# A nanobody against the helices and N-terminal strand of a thioredoxin family protein

A glutamate near the end of a helix is the landmark of this site, offering a charged tip for polar partners and a short carbon stem for packing. It belongs to a thioredoxin family protein from Actinomycetota. The site also takes in a neighboring helix and the strand near the N-terminus.

Target sequence: MGRFGATQAPRVVLYKAEGCHLCGRAKAQLAELRDELGFELVEIAIDSDPELESRYRELIPVVEIDGERVCTYYVQPEPFRRKLAAAQAAAETTGL

Starting nanobody (VHH) sequence: QVQLQESGGGLVQAGGSLRLSCAASGSISSINVRTWYRQAPGKQREWVATMAYNGKKIYASSVEGRFTLSRDNAKNTVYLQMNSLKPEDTAVYYCNLVSRGLMYWGQGTQVTVSS

All structures and outcomes here were computed, and none was tested by experiment. Residues are numbered sequentially along each chain, without an antibody numbering scheme. Each mutant was compared with the parent, meaning the best design up to that point, and every change was made in the binder.

## CDR2 at the helix end and CDR3 along the strand

The first mutant, Ala52 to His in CDR2, was expected to weaken the complex. Ala52 had rested against the landmark glutamate, target Glu36. The mutant could not be placed reliably on the target, perhaps because an imidazole ring needs more room than this spot offered.

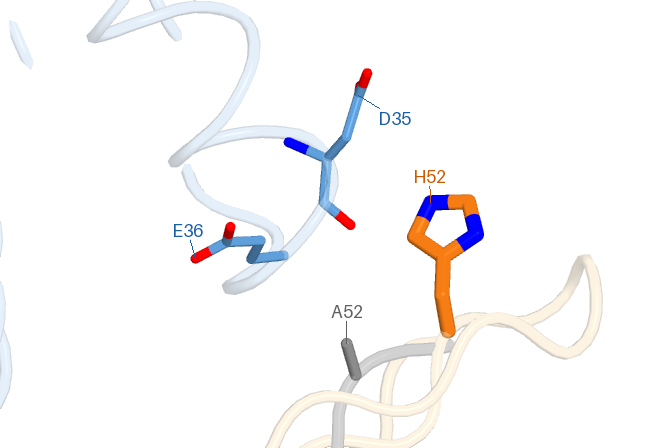
Ala52 to His beside target Asp35 and Glu36, with the old side chain in gray, the new one in orange and target residues in blue. These views use one predicted model apiece and draw its polar contacts as dashes; the text follows the consensus of the predictions, so the two can differ.

Relative to the parent, Ile58 to Val with Leu102 to Ile seemed to disfavor complex formation in the model. Ile58 in CDR2 had lain against target Glu36 and Arg81, while Leu102 in CDR3 only grazed target Thr7, Gln8 and Ala9. Shortening residue 58 may have cost useful packing, but no dependable structure emerged and the two changes could not be separated.

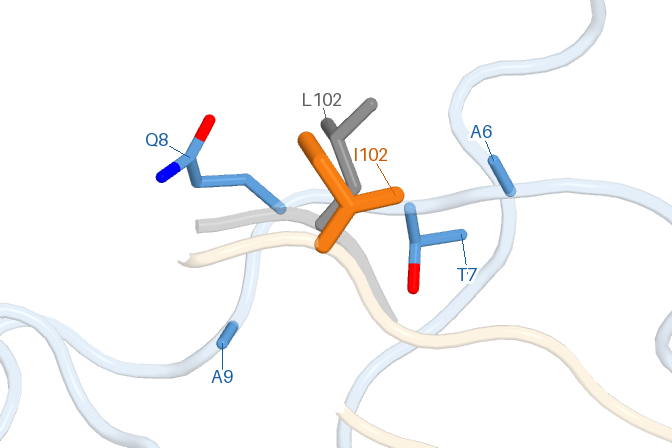
Leu102 to Ile near target Ala6, Thr7, Gln8 and Ala9.

With Gly101 to Tyr in CDR3, predicted binding held about steady. The backbone hydrogen bond to target Ala9 survived, the one to target Gln8 disappeared, and the new ring leaned on target Glu40. The position evidently had room for a large side chain, with gains and losses that may have cancelled. The parent kept its glycine.

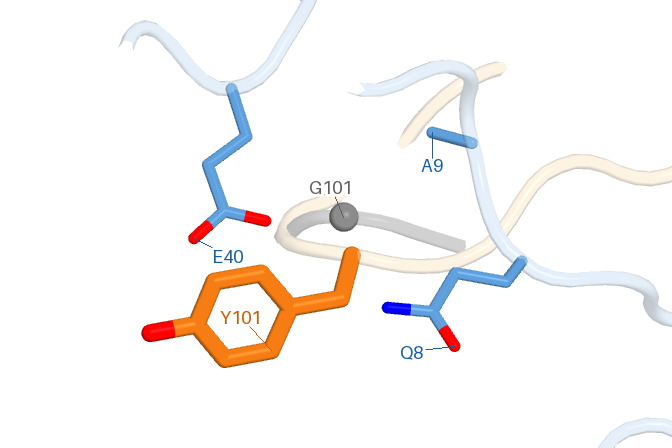
Gly101 to Tyr with target Gln8, Ala9 and Glu40.

Giving the binder Met103 to Ser also made little difference to modelled binding. Methionine had packed against target Ala9, Pro10 and Gln88. Serine gave that up and hydrogen-bonded to Gln88, while binder Tyr37 lost its own bond to that residue. The main-chain bond to target Thr7 persisted, suggesting that the long side chain was dispensable. This change was not kept.

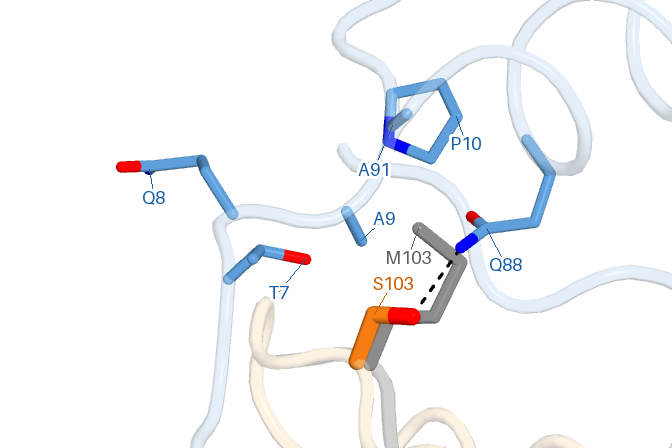
Met103 to Ser among target Thr7, Ala9, Pro10 and Gln88.

Upon changing Tyr53 to Ser in CDR2, the complex was predicted to form more readily. The ring had pressed on target Asp35, which serine scarcely reached, so lost contact does not itself explain the gain. Possibly a small polar residue sat more comfortably than a bulky ring beside the acidic helix end. This mutant became the parent.

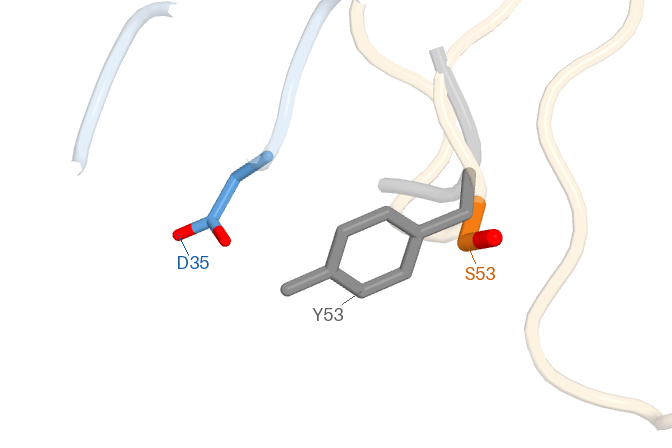
Tyr53 to Ser beside target Asp35.

Leu102 to Gly together with Met103 to Asn was expected to weaken the complex. In this parent, Leu102 covered target Ala6, and Met103 paired its backbone with target Thr7 while touching target Ala9 and Gln88. The mutant's position was uncertain. Glycine may have loosened a segment that needed to lie extended along the target strand, though asparagine could also have contributed.

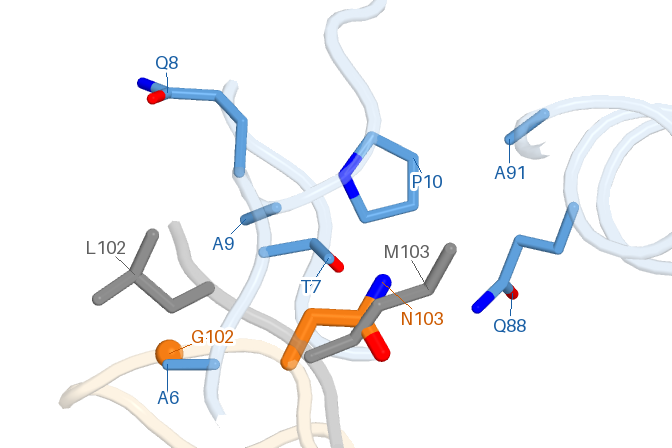
Leu102 to Gly and Met103 to Asn near target Ala6, Thr7, Ala9 and Gln88.

Compared with the parent, the combination of Ala52 to Gly, Gly101 to Leu and Leu102 to Ile appeared to favor the modelled complex. Gly52 drew back from target Glu36, and binder Asn54 now packed there. Leu101 lost the bond to target Gln8, kept the backbone pairing with target Ala9, and laid its side chain over Ala9 and Glu40. Ile102 still covered target Ala6.

Farther away, the binder's framework Arg45 gained hydrogen bonds to the backbone of target Ala89 and Ala91. No single change could be credited, and all three were carried forward.

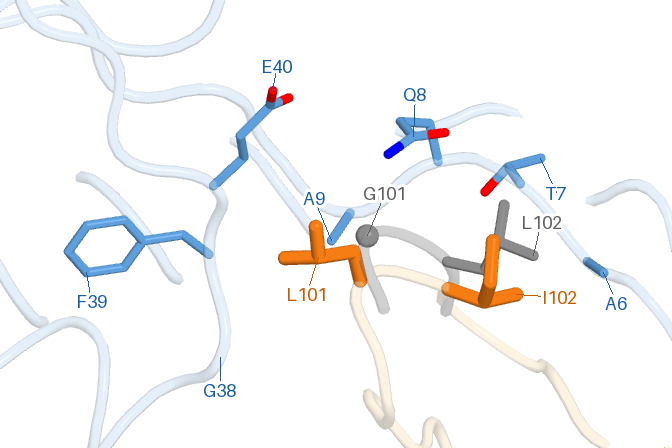
Gly101 to Leu and Leu102 to Ile along target Ala6 to Ala9 and near Glu40.

## The helix faces and the flanks of the loops

With Val33 to Leu, Ile58 to Met and Tyr104 to Val, predicted binding dropped sharply. These changes disturbed all three loops: Val33 in CDR1 had touched target Leu37, Ile58 had touched target Arg81, and Tyr104 had touched target Ala6. Each replacement was hydrophobic but differently shaped, so poor fit was a plausible cause. Without a trustworthy structure, the responsible position remained unknown.

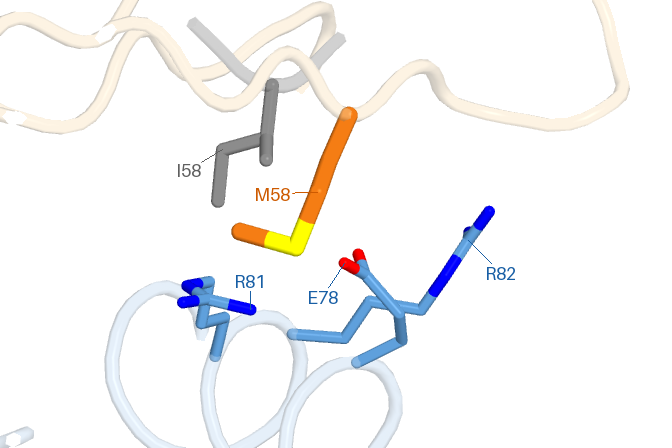
Ile58 to Met near target Glu78, Arg81 and Arg82.

Were the binder to take on Tyr59 to Leu, at the far end of CDR2, the model anticipated a loss of binding. The backbone of Tyr59 had hydrogen-bonded to target Arg82, whereas leucine made no lasting contact. Binder Arg45 also lost its bonds to the target backbone, and binder Trp105 lost its pairing with target Gly5. Such distant effects suggested a shift in how the whole nanobody sat.

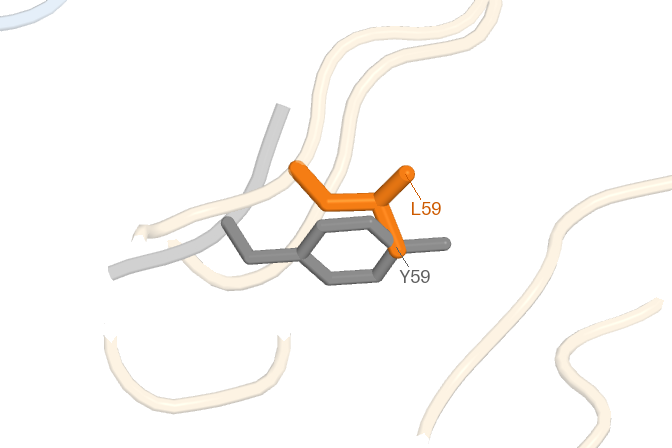
Tyr59 to Leu, with no target residue close enough to be drawn.

After Ile31 to Pro in CDR1, the complex was computed to form about as readily as before. Isoleucine had only brushed target Asp35 and Gly38, and proline made no persistent contact. This peripheral position seemed to contribute little, and the parent was retained.

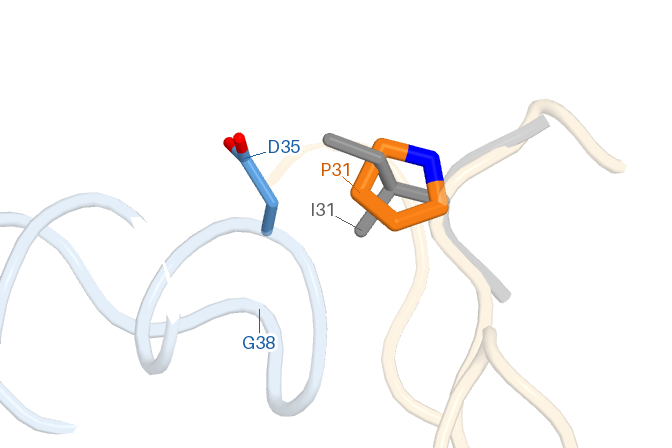
Ile31 to Pro near target Asp35 and Gly38.

Asn54 to Ser in CDR2 was expected to weaken the complex. Serine replaced asparagine's packing on target Glu36 with a hydrogen bond, and binder Trp105 gained a bond to target Glu92. However, binder Arg45 again let go of the backbone of target Ala89 and Ala91. New hydrogen bonds, which must compete with water, apparently did not repay what was lost.

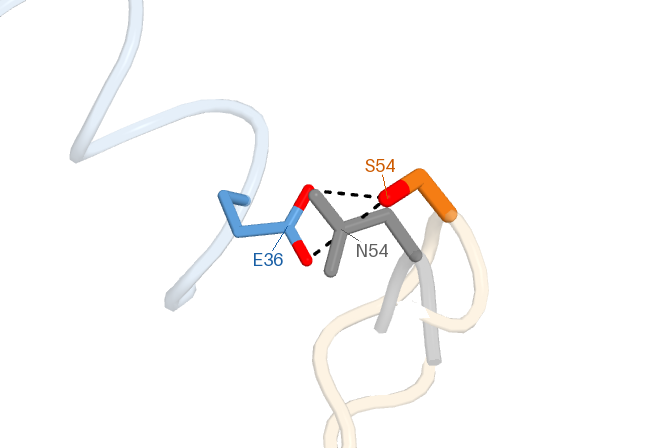
Asn54 to Ser beside target Glu36.

Against the parent, Gly52 to Lys, Ser53 to Thr and Ile102 to Val seemed strongly to disfavor the predicted complex, leaving no reliable arrangement. Gly52 had lain just off target Glu36, Ser53 had made a main-chain bond to it, and Ile102 had rested on target Ala6. Lysine might look like a natural partner for glutamate, but the earlier histidine result suggested that space at position 52 mattered more. The other two changes may have added to the loss.

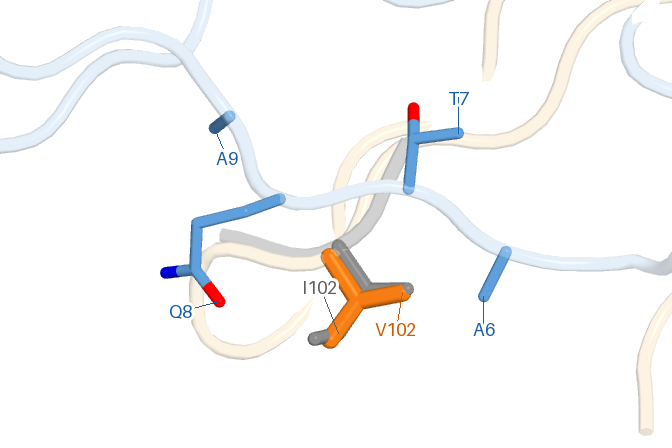
Ile102 to Val near target Ala6, Thr7, Gln8 and Ala9.

## The CDR3 backbone and its side chains

With Val98 to Ile and Met103 to Ala, binding rose, according to the model. Ile98 sat on target Gly38 as valine had; glycine lacks a side chain, leaving backbone surface that a branched residue can cover. Ala103 gave up packing on target Gln88 but preserved the main-chain bond to target Thr7, as serine had earlier. No clear new contact explained the gain, and both changes entered the parent.

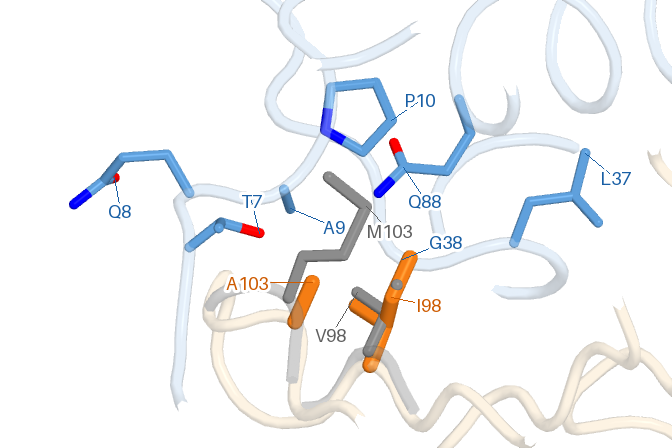
Val98 to Ile and Met103 to Ala with target Thr7, Leu37, Gly38 and Gln88.

Taking on Ile102 to Gly, Ala103 to Gly and Tyr104 to Arg brought a large predicted loss of binding. In the parent, Ile102 skimmed the target strand, Ala103 bonded to target Thr7, and Tyr104 lay over target Ala6. The mutant found no convincing placement. Adjacent glycines probably made the loop costlier to order, and arginine may have been a poor substitute for a ring against alanine.

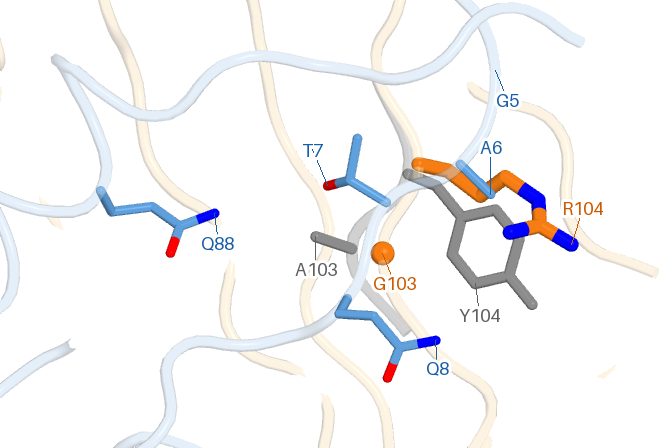
Ala103 to Gly and Tyr104 to Arg, laid onto the parent's pose, near target Gly5, Ala6, Thr7 and Gln88.

Upon Ile98 to Val, Leu101 to Gly and Ile102 to Leu, the modelled complex formed far less readily. All three restored starting residues. Val98 still met target Gly38, and Leu102 remained marginal. Gly101 made backbone bonds to target Ala9 and Gly38, but leucine's packing on Ala9 and Glu40 was gone. Binder Trp105 and Gln107 also released target Gly5 and Phe4, respectively. Together, the larger or differently branched side chains may have helped seat CDR3 along the strand.

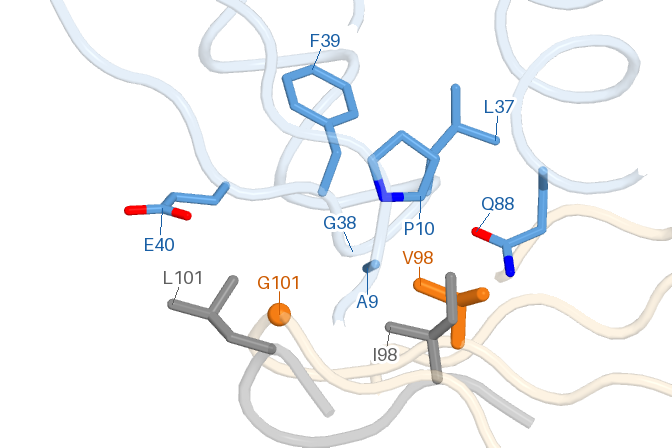
Leu101 to Gly and Ile98 to Val near target Ala9, Gly38, Glu40 and Gln88.

## CDR1 and CDR2 across the helices

Val33 to Ala with Thr50 to Ile was expected to strengthen the complex. Ala33 still touched target Leu37. At the start of CDR2, Ile50 packed on target Ala85, a small nonpolar surface that threonine had hardly reached. Binder Asn32 gained a hydrogen bond to the backbone of target Asp35 and settled against target Leu37 and Gly38, while binder Lys56 left target Glu36. Trimming one side chain and enlarging the other may have allowed a closer fit, and the pair was kept.

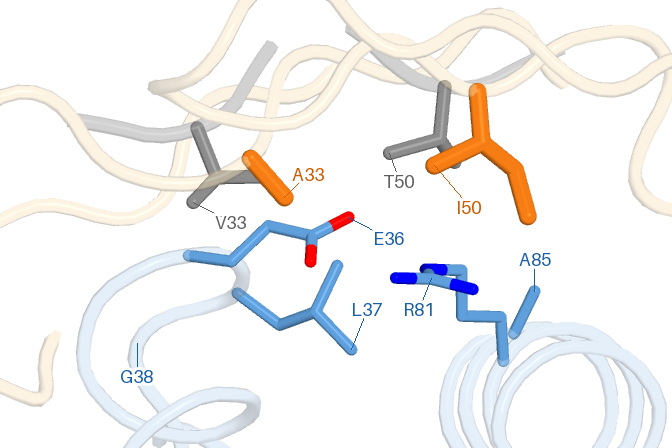
Val33 to Ala and Thr50 to Ile near target Glu36, Leu37, Gly38 and Ala85.

Relative to this parent, Lys56 to Arg with Tyr59 to Ile seemed to leave predicted complex formation unaffected. Arg56 formed a salt bridge with target Glu36 but, like lysine, lay against the positively charged target Arg81. Ile59 lost the backbone bond to target Arg82, and binder Asn54 lost its bond to Glu36. The salt bridge may simply have offset these losses, and neither change was adopted.

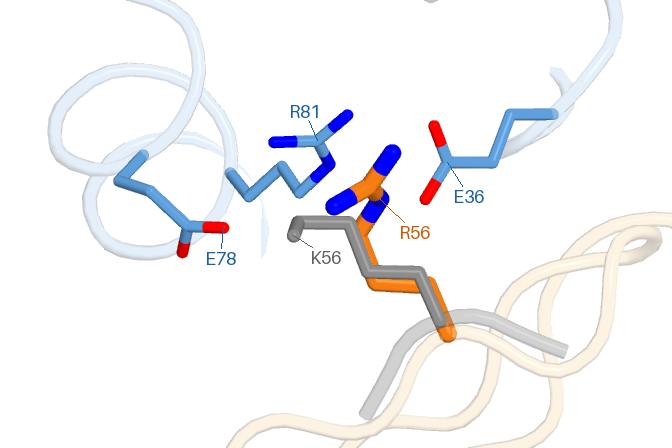
Lys56 to Arg among target Glu36, Glu78 and Arg81.

With Ile50 to Lys, Gly52 to Gln and Ser53 to Leu, computed binding fell steeply, and no credible structure was obtained. Lysine brought charge to a position that had packed on target Ala85, and glutamine added bulk beside target Glu36. Leucine removed the hydroxyl of Ser53, which in this parent bonded to the backbone of target Asp35 and Glu36. Any of these could have spoiled the fit.

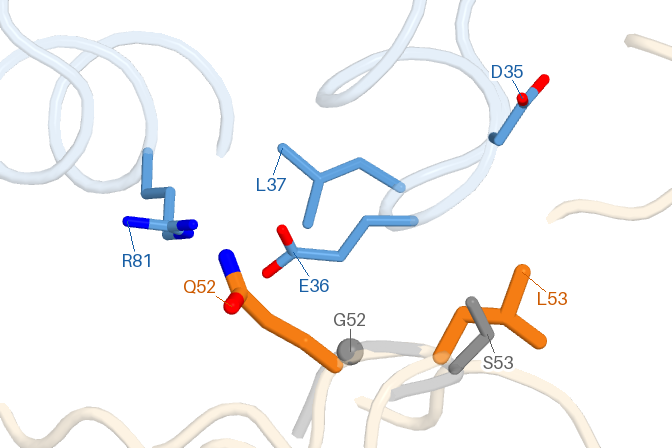
Gly52 to Gln and Ser53 to Leu, laid onto the parent's pose, near target Asp35, Glu36, Leu37 and Arg81.

Were the binder to carry Asn32 to Leu and Asn54 to Ala, the predicted result would be a large loss of binding. Leu32 kept none of asparagine's contacts with target Asp35, Leu37 and Gly38. Ala54 could not hydrogen-bond to target Glu36 and hardly touched it. Binder Tyr59 also lost its bond to target Arg82. The two amides had probably helped secure the helix end, though their separate contributions were unresolved.

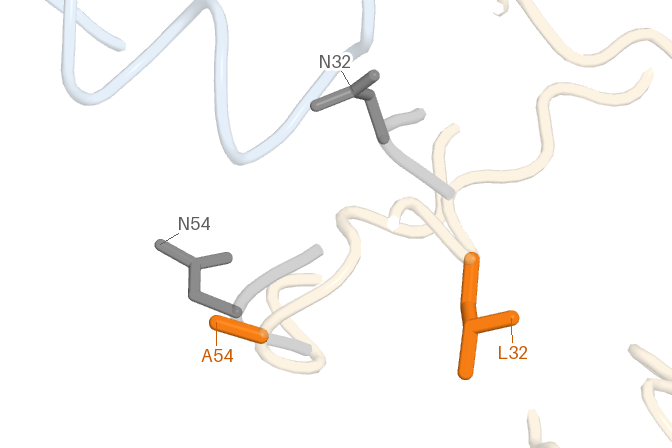
Asn32 to Leu and Asn54 to Ala, with the parent laid onto the new pose and no target residue close enough to be drawn.

## The assembled interface

The best design was the parent established by Val33 to Ala and Thr50 to Ile. It also carried Ala52 to Gly, Tyr53 to Ser, Val98 to Ile, Gly101 to Leu, Leu102 to Ile and Met103 to Ala. It was predicted to bind far better than the starting nanobody, with a confidently modelled interface.

Final sequence: QVQLQESGGGLVQAGGSLRLSCAASGSISSINARTWYRQAPGKQREWVAIMGSNGKKIYASSVEGRFTLSRDNAKNTVYLQMNSLKPEDTAVYYCNLISRLIAYWGQGTQVTVSS

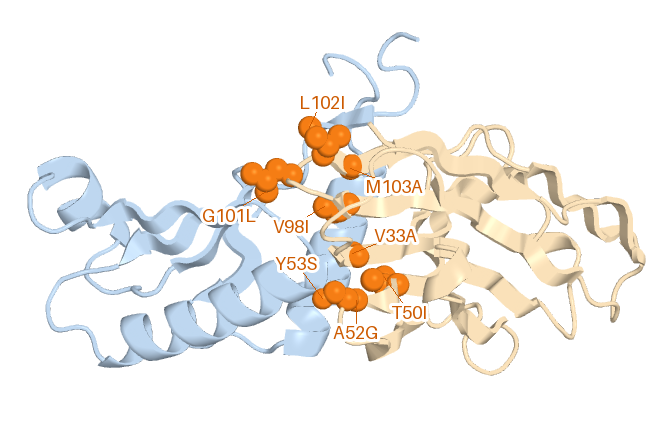
The whole final complex, with the target in pale blue, the binder in pale orange and the side chains that differ from the start as orange spheres.

At the helix end, target Asp35 to Gly38, the predictions favored small residues and well-placed polar groups. The binder did best with glycine at 52, serine at 53, asparagines at 32 and 54, and alanine at 33. Every mutant with a large residue at 52 fared worse.

Along the target's N-terminal strand, the predictions favored backbone pairing of binder residues 101, 103 and 105 with target Ala9, Thr7 and Gly5. Aliphatic side chains at 98, 101 and 102 accompanied the better designs, while alanine sufficed at 103. Mutants with glycine at 102 or without Tyr104 did poorly, although always alongside other changes.

On the neighboring helix, the predictions favored nonpolar packing, with binder Ile50 and Trp47 on target Ala85 and binder Ile58 on target Arg81. They also favored preserving the bonds from binder Arg45 to the target backbone and from the backbone of binder Tyr59 to target Arg82. Overall, they argued against crowding the helix end, loosening CDR3, or giving up established contacts merely to add a hydrogen bond or salt bridge.